The target was the ribonuclease P protein component from the Bacteroidota/Chlorobiota group.

Target sequence: MILRGKDNFTRIFSEARPVYGKQIDMRYIFFDDPAEGFKIAFIAGKKTGKAARRNRIKRLMREAYRLNRHNLEKSVAESGVGFHGALIARRSDTSYKTVEQDIIKLLDRAAKDPILAGAGQ

Starting nanobody binder, numbered sequentially along the chain: DVQLVESGGGLVQPGGSLRLSCAASESSISKSINAWYRQGPGEQRELVAVINREGKPNYADSVKGRFTISRDNAKNMVYLLMSNLRPEDTAVYYCNRLDSRPWGQGTQVTVSS

Here is the predicted structure of the unmutated complex.
Amino acid sequence: MILRGKDNFTRIFSEARPVYGKQIDMRYIFFDDPAEGFKIAFIAGKKTGKAARRNRIKRLMREAYRLNRHNLEKSVAESGVGFHGALIARRSDTSYKTVEQDIIKLLDRAAKDPILAGAGQ
Amino acid sequence: DVQLVESGGGLVQPGGSLRLSCAASESSISKSINAWYRQGPGEQRELVAVINREGKPNYADSVKGRFTISRDNAKNMVYLLMSNLRPEDTAVYYCNRLDSRPWGQGTQVTVSS
Repeated sequence: MILRGKDNFTRIFSEARPVYGKQIDMRYIFFDDPAEGFKIAFIAGKKTGKAARRNRIKRLMREAYRLNRHNLEKSVAESGVGFHGALIARRSDTSYKTVEQDIIKLLDRAAKDPILAGAGQ
Repeated sequence: DVQLVESGGGLVQPGGSLRLSCAASESSISKSINAWYRQGPGEQRELVAVINREGKPNYADSVKGRFTISRDNAKNMVYLLMSNLRPEDTAVYYCNRLDSRPWGQGTQVTVSS
């Protein structure tokens, strides 16, 4: 699912420091108010290819996220914070295996962010 | 919005120490998550240290073992004690509650011989 609308993206792209994978980048913001909820977007810009290719890479990212989301979502919930994030493909000509390897590493780094009390907290 | 005011920056030699202060103008910071950030020349603002609602600190890898964040709820103050400073710690340092706006002016820390 692509997160759309300026309000949902403005702070992620203006305030969040990117975390880089090989093919996928991640940006995220934590909120002191848990009512901000947990939201994540899957983004493939027009530079990554035509619509069919962009839809494919977004689908791969969503599936990789769905299968690997548990530690991050648990850490965020245990820390009592809101979380808005985006996974951003830099290219669309890659395998699911490569996408999943990136996603696993990116989600693990986010779950270990110092803001999350769950990491050794 | 709660305004947080940073102070305590300055010029220090490598290996030196500084304590930064963050003053809150409103009541209690004891139930919020407070953080220190920094922004070096030409760089994006990055998280340095955080203290959670229970008072447990956490740190970016680059500063672990050298920096200590603390909070004094009675004084409505958050502190960052920086030890064994390095030239790469040169930055404007900002204090904020998690997700708060606007950012303060920050306090400049310059580590140079």

All structures and outcomes here came from computational predictions, and no affinity was measured.

R101K left predicted affinity about the same. Arginine in the binder's CDR3 had formed a salt bridge with target E15 while lying against the like-charged target R11. Lysine kept both the attraction and the nearby positive charge, although binder E46 lost its salt bridge to target R17. The starting design remained the baseline.

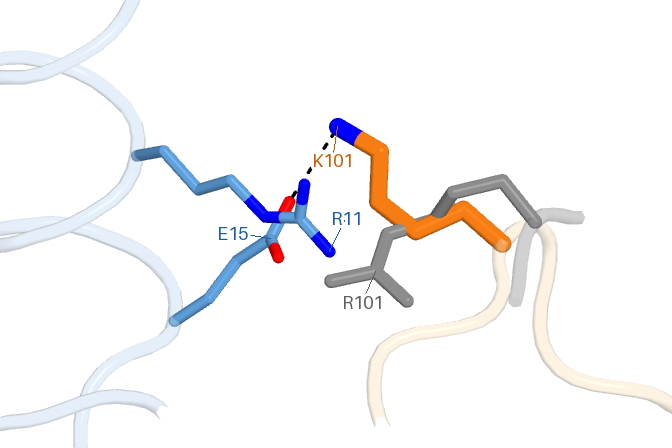
R101K is shown with target R11 and E15, with the old side chain gray, the new one orange and target residues blue. In every panel, a dashed line is a polar contact in that particular model; the description keeps to bonds found in a majority of the models.

With R53L/N58S, computed binding went down sharply. In CDR2, R53 had made a salt bridge with target D32 and hydrogen bonds to the backbone of D32, S79 and G80, while N58 had bonded to the backbone of target P114. Leucine's side chain cannot make such bonds, but the variant could not be placed reliably, so its contacts were unknown. It was dropped.

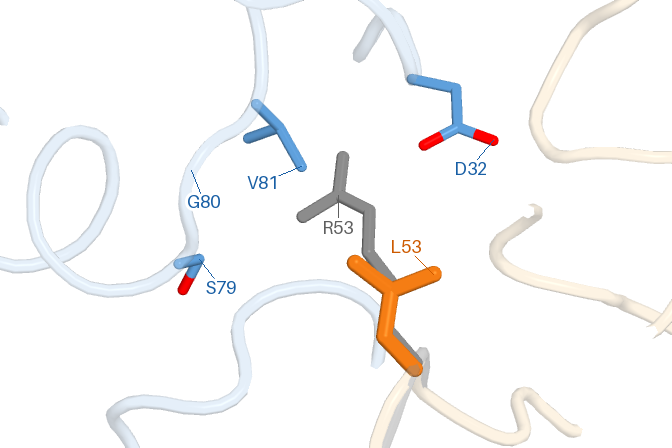
R53L is overlaid on the earlier design's pose, with target D32, S79, G80 and V81.

K56R/R101E was a poorer predicted binder and was also dropped. Binder position 56 had no lasting target contact with either residue. E101 lost the contacts with target R11 and E15, and its negative charge may have been unwelcome near E15. The salt bridge to target R17 passed from binder E46 to D99.

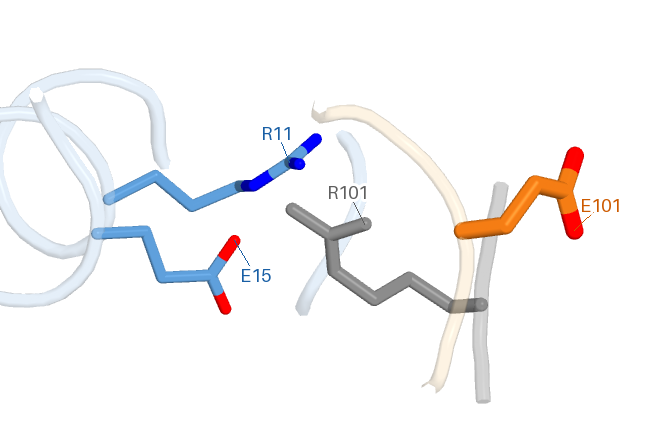
R101E is shown with target R11 and E15.

I33H increased predicted affinity. The CDR1 isoleucine had rested against target D32 and bonded to it through the main chain. Histidine kept that bond, added hydrogen bonds to D32 and the backbone of target S79, and touched target V81. A polar ring evidently suited this site, even though binder E46 lost its salt bridge. This variant became the baseline.

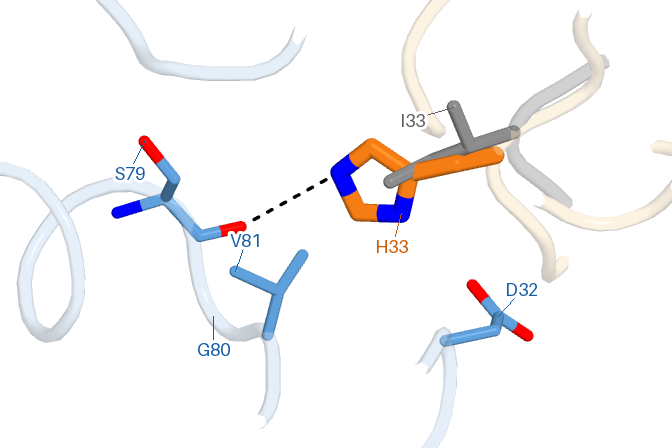
I33H is shown with target D32, S79, G80 and V81.

The modelled interface improved greatly with H33Y/N34I/N58G. Tyrosine gave up histidine's extra bond to target D32 but kept the other hydrogen bonds, and its larger ring lay against target S79, V81 and I115. Binder position 34 made no persistent contact before or after. G58 lost the hydrogen bond to target P114 and only grazed P114 and A117, while binder E46 regained its salt bridge. The broader aromatic contact was a plausible contributor, though no replacement was isolated here. All three were carried forward.

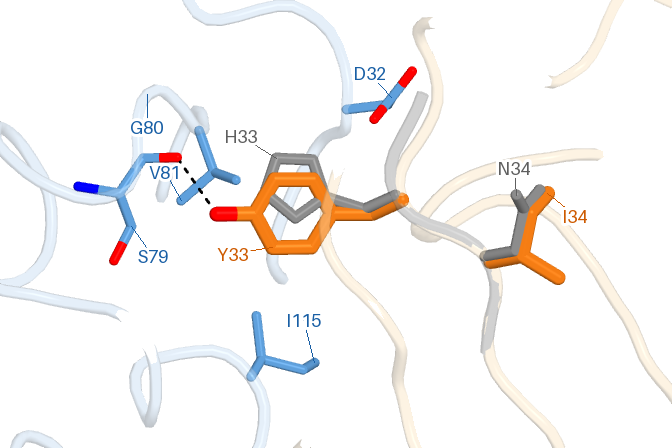
H33Y and N34I are shown with target D32, S79, G80, V81 and I115.

For G55D/D99G, predicted affinity was higher, and both replacements entered the baseline. Neither residue at binder position 55 held a target contact. In CDR3, D99 had touched target F31 and bonded to the backbone of target D32. Glycine lost those contacts, kept a main-chain bond to target R11 and added a backbone-to-backbone bond with target F30. Binder R97 gained a salt bridge with D32, while binder V50 lost contact with target P114. Removing an acidic side chain near D32 may have let the loop settle.

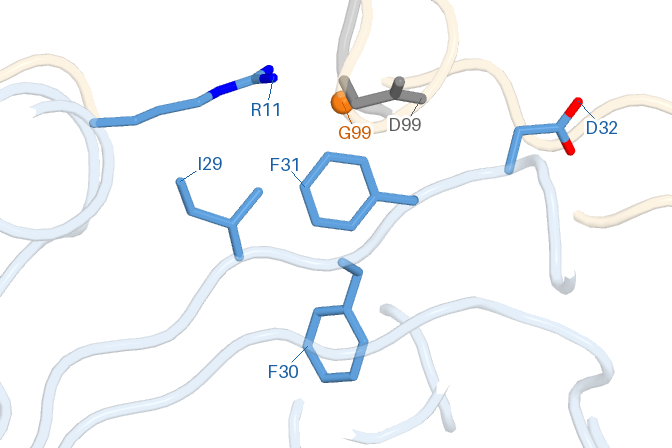
D99G is shown with target R11, I29, F30, F31 and D32.

V50L/Y59D lowered predicted affinity substantially and was not kept. In CDR2, V50 had contacted only target I115, whereas leucine also reached P114 and G118. Aspartate lost the faint contact of Y59 with P114. Binder Y33 shifted from target S79 toward D32 and the I115 backbone, and binder E46 lost its salt bridge. The bulkier leucine may have displaced the binder, but the effect of Y59D could not be separated.

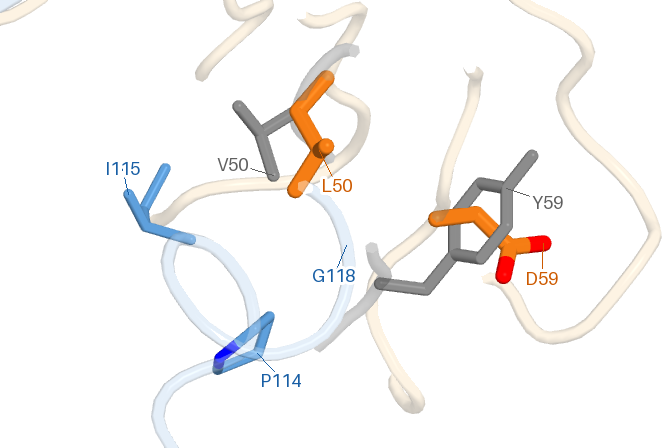
V50L and Y59D are shown with target P114, I115 and G118.

R53L on its own made computed binding go down. Leucine only brushed target D32, losing arginine's salt bridge and its bonds to the backbone of D32, S79 and G80. Binder R97 also let go of D32. The site appeared to favor a long, positively charged hydrogen-bond donor, and R53 stayed.

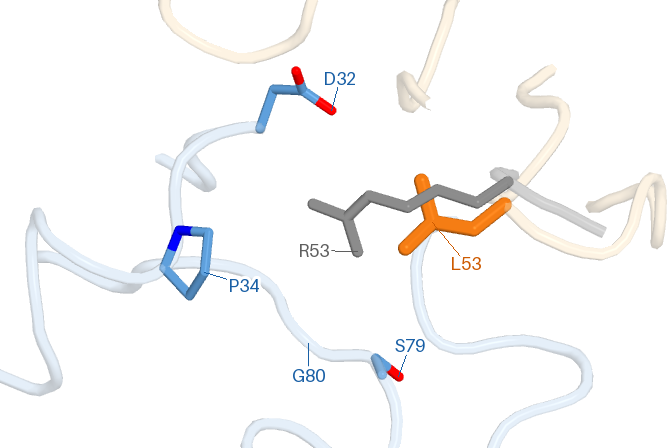
R53L is shown with target D32, P34, S79 and G80.

Predicted affinity was essentially unchanged by R101L. Leucine still lay against target R11 but lost the salt bridge with target E15. It also removed the positive charge beside R11, so the loss and the relief may have cancelled. The baseline kept R101.

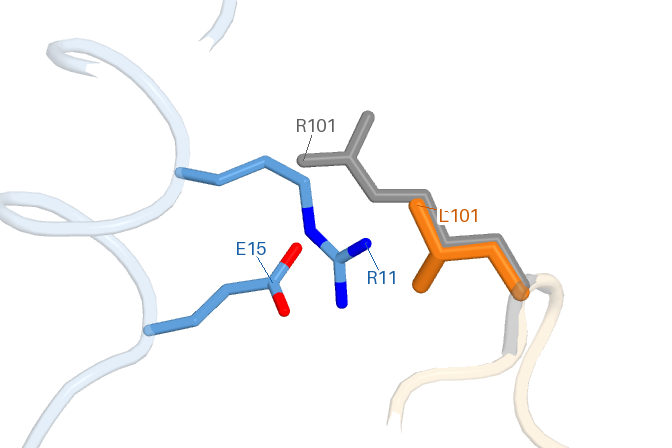
R101L is shown with target R11 and E15.

L98F/G99E was a much poorer predicted binder and was discarded. In CDR3, L98 had nestled against target F30, F31, D32 and I115 and shared a backbone bond with D32, while G99 had bonded to target R11 and F30. No dependable binding geometry emerged for the variant. A bulky ring may not have fitted the leucine's site, or glutamate may have been repelled by D32.

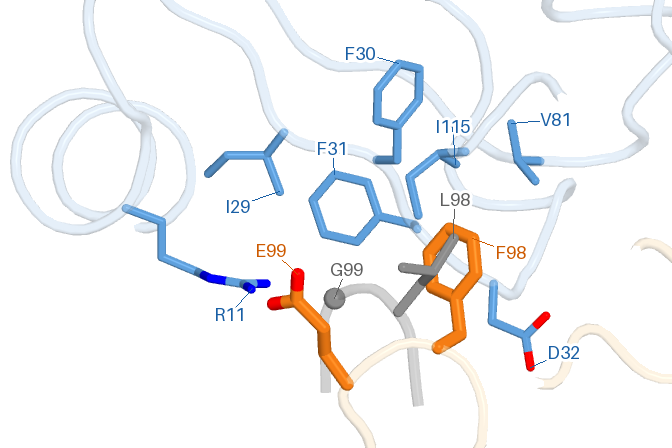
L98F and G99E are shown with target R11, I29, F30, F31, D32, V81 and I115.

The modelled interface deteriorated severely with R53S/L98N, and the baseline stood. The variant's placement was too uncertain to assign contacts. Serine was probably too short to reproduce the bonds of R53 to target D32, S79 and G80, and polar asparagine seemed a poor match for the largely hydrophobic surroundings of L98. Either or both could have been responsible.

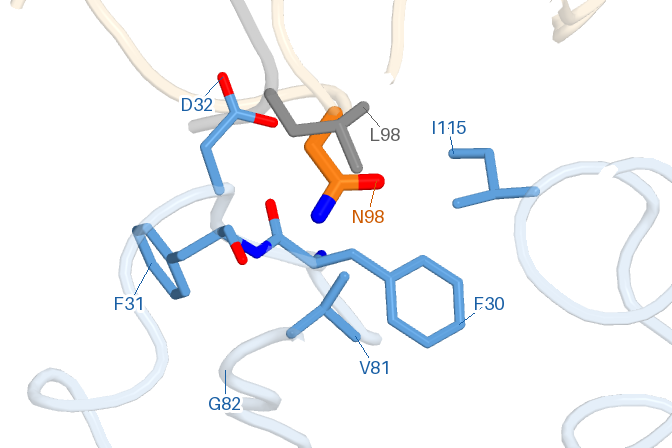
L98N is shown with target F30, F31, D32, V81, G82 and I115.

Y33G/V50F decreased predicted affinity sharply and was set aside. Glycine retained the main-chain bond to target D32 but none of tyrosine's contacts with target S79, V81 and I115. F50 touched only I115, as valine had, so its extra bulk added no partner. Binder R53 also lost its bonds to target S79 and G80, suggesting that the disturbance spread beyond the replaced residues.

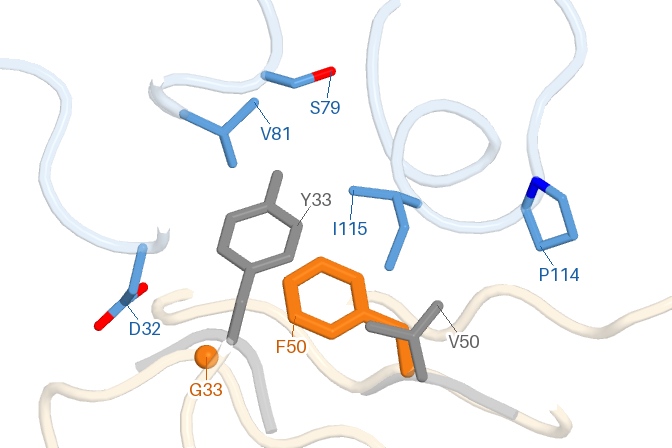
Y33G and V50F are shown with target D32, S79, V81, P114 and I115.

Computed binding went far down with R53S/R97M/G99L, which was likewise rejected. S53 made no lasting contact and M97 only skimmed target D32, so both salt bridges to that aspartate were gone. L99 lay against target F31 and D32 but lacked glycine's bonds to R11 and F30. Binder Y33 and L98 also lost their main-chain bonds to D32. The collapse of this polar network probably outweighed the new nonpolar contact.

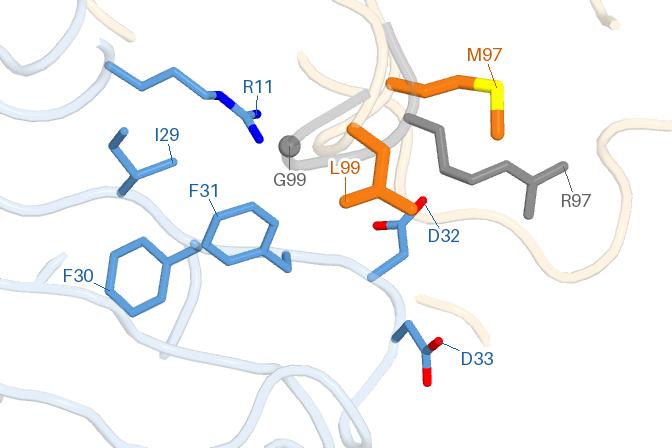
G99L and R97M are shown with target R11, I29, F30, F31, D32 and D33.

With Y59F/G99F, predicted affinity was lower, and neither replacement was kept. Binder position 59 remained in marginal contact with target P114. F99 preserved glycine's bonds and added contacts with target E15 and I29, but binder R97 lost its salt bridge and L98 its backbone bond to target D32. Accommodating the ring may have pulled CDR3 out of position.

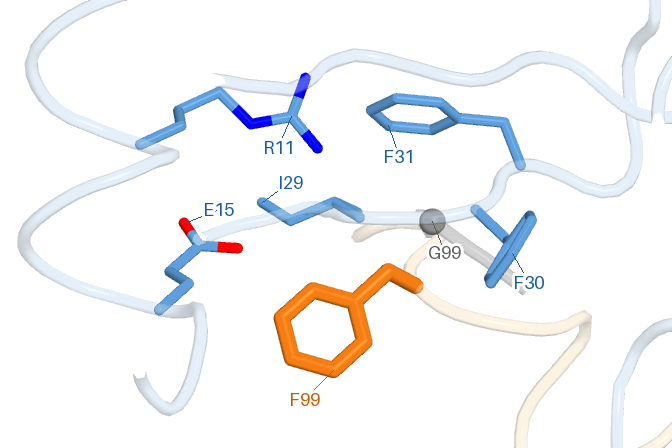
G99F is shown with target R11, E15, I29, F30 and F31.

S100Y made no appreciable difference to computed binding. The CDR3 serine had grazed target R11, and tyrosine merely grazed R11 and D32. Binder Y33 gained contact with D32, while R53 lost its bond to target S79. The ring apparently found little to engage, and the baseline was retained.

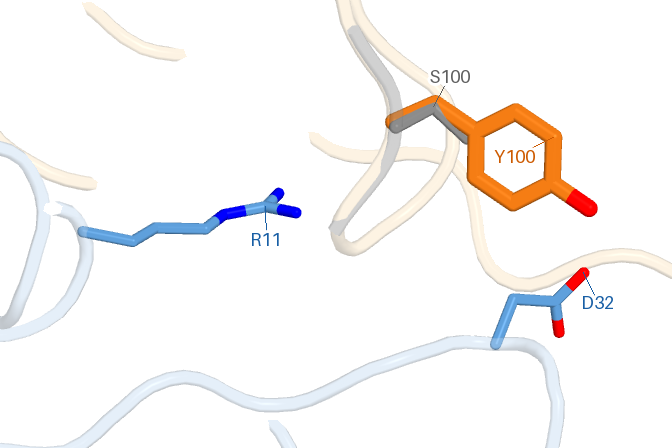
S100Y is shown with target R11 and D32.

Y33G alone gave a far poorer predicted binder and was not adopted. The main-chain bond to target D32 survived, but the contacts with target S79, V81 and I115 disappeared. Binder R53 lost its bonds to S79 and G80, and R97 its salt bridge. Tyrosine therefore seemed both to cover its own patch and to support its neighbours. Its removal sufficed for a large predicted loss without V50F.

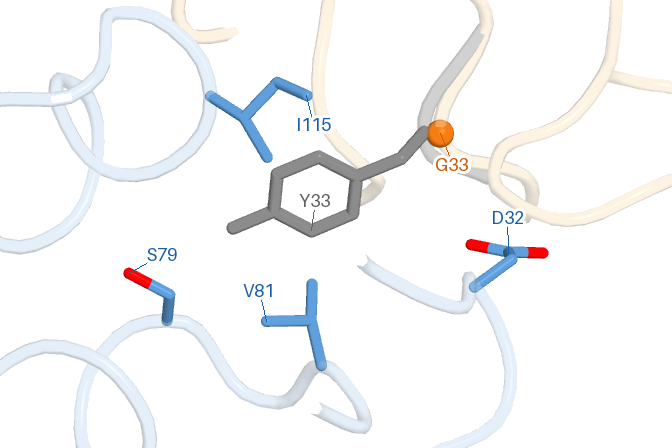
Y33G is shown with target D32, S79, V81 and I115.

The best design overall carried I33Y/N34I/G55D/N58G/D99G. It was a much better predicted binder than the start, with a confidently modelled interface.

Final sequence: DVQLVESGGGLVQPGGSLRLSCAASESSISKSYIAWYRQGPGEQRELVAVINREDKPGYADSVKGRFTISRDNAKNMVYLLMSNLRPEDTAVYYCNRLGSRPWGQGTQVTVSS

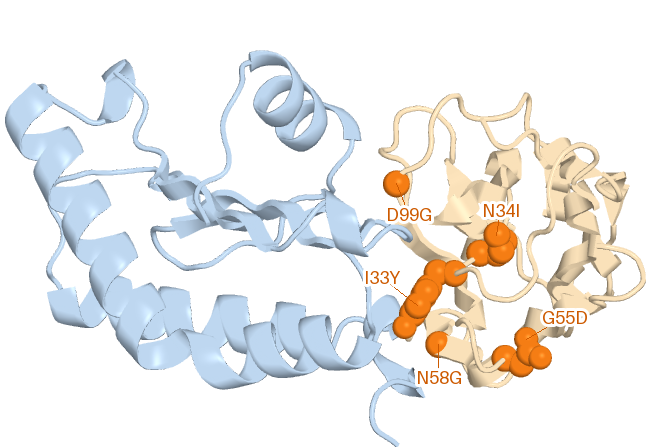
The final complex is shown with the target pale blue, the binder pale orange and side chains that differ from the start as orange spheres.

The predictions favored a binder organized around target D32 and the hydrophobic surface beside it. Binder position 33 did best with a ring able to hydrogen-bond, with tyrosine spanning target S79, V81 and I115. Position 53 favored arginine, which paired with D32 and bonded to nearby backbone. The best design also had R97 as a second partner for D32, L98 against target F30, F31 and I115, and glycine at 99, whose main chain bonded to target R11 and F30. Binder L47 and V50 supplied aliphatic contacts at the target's P114 and I115 patch, and binder E46 paired with target R17.

Positions 100 and 101 tolerated some change, although the variant with an acid at 101 fared worse. The clearest things to avoid were glycine at 33 and leucine at 53. Larger residues at 50 or 99 and replacements of L98 also accompanied predicted losses, but only in combinations. Added contacts did not pay in the models when the bonds around target D32 and S79 came apart.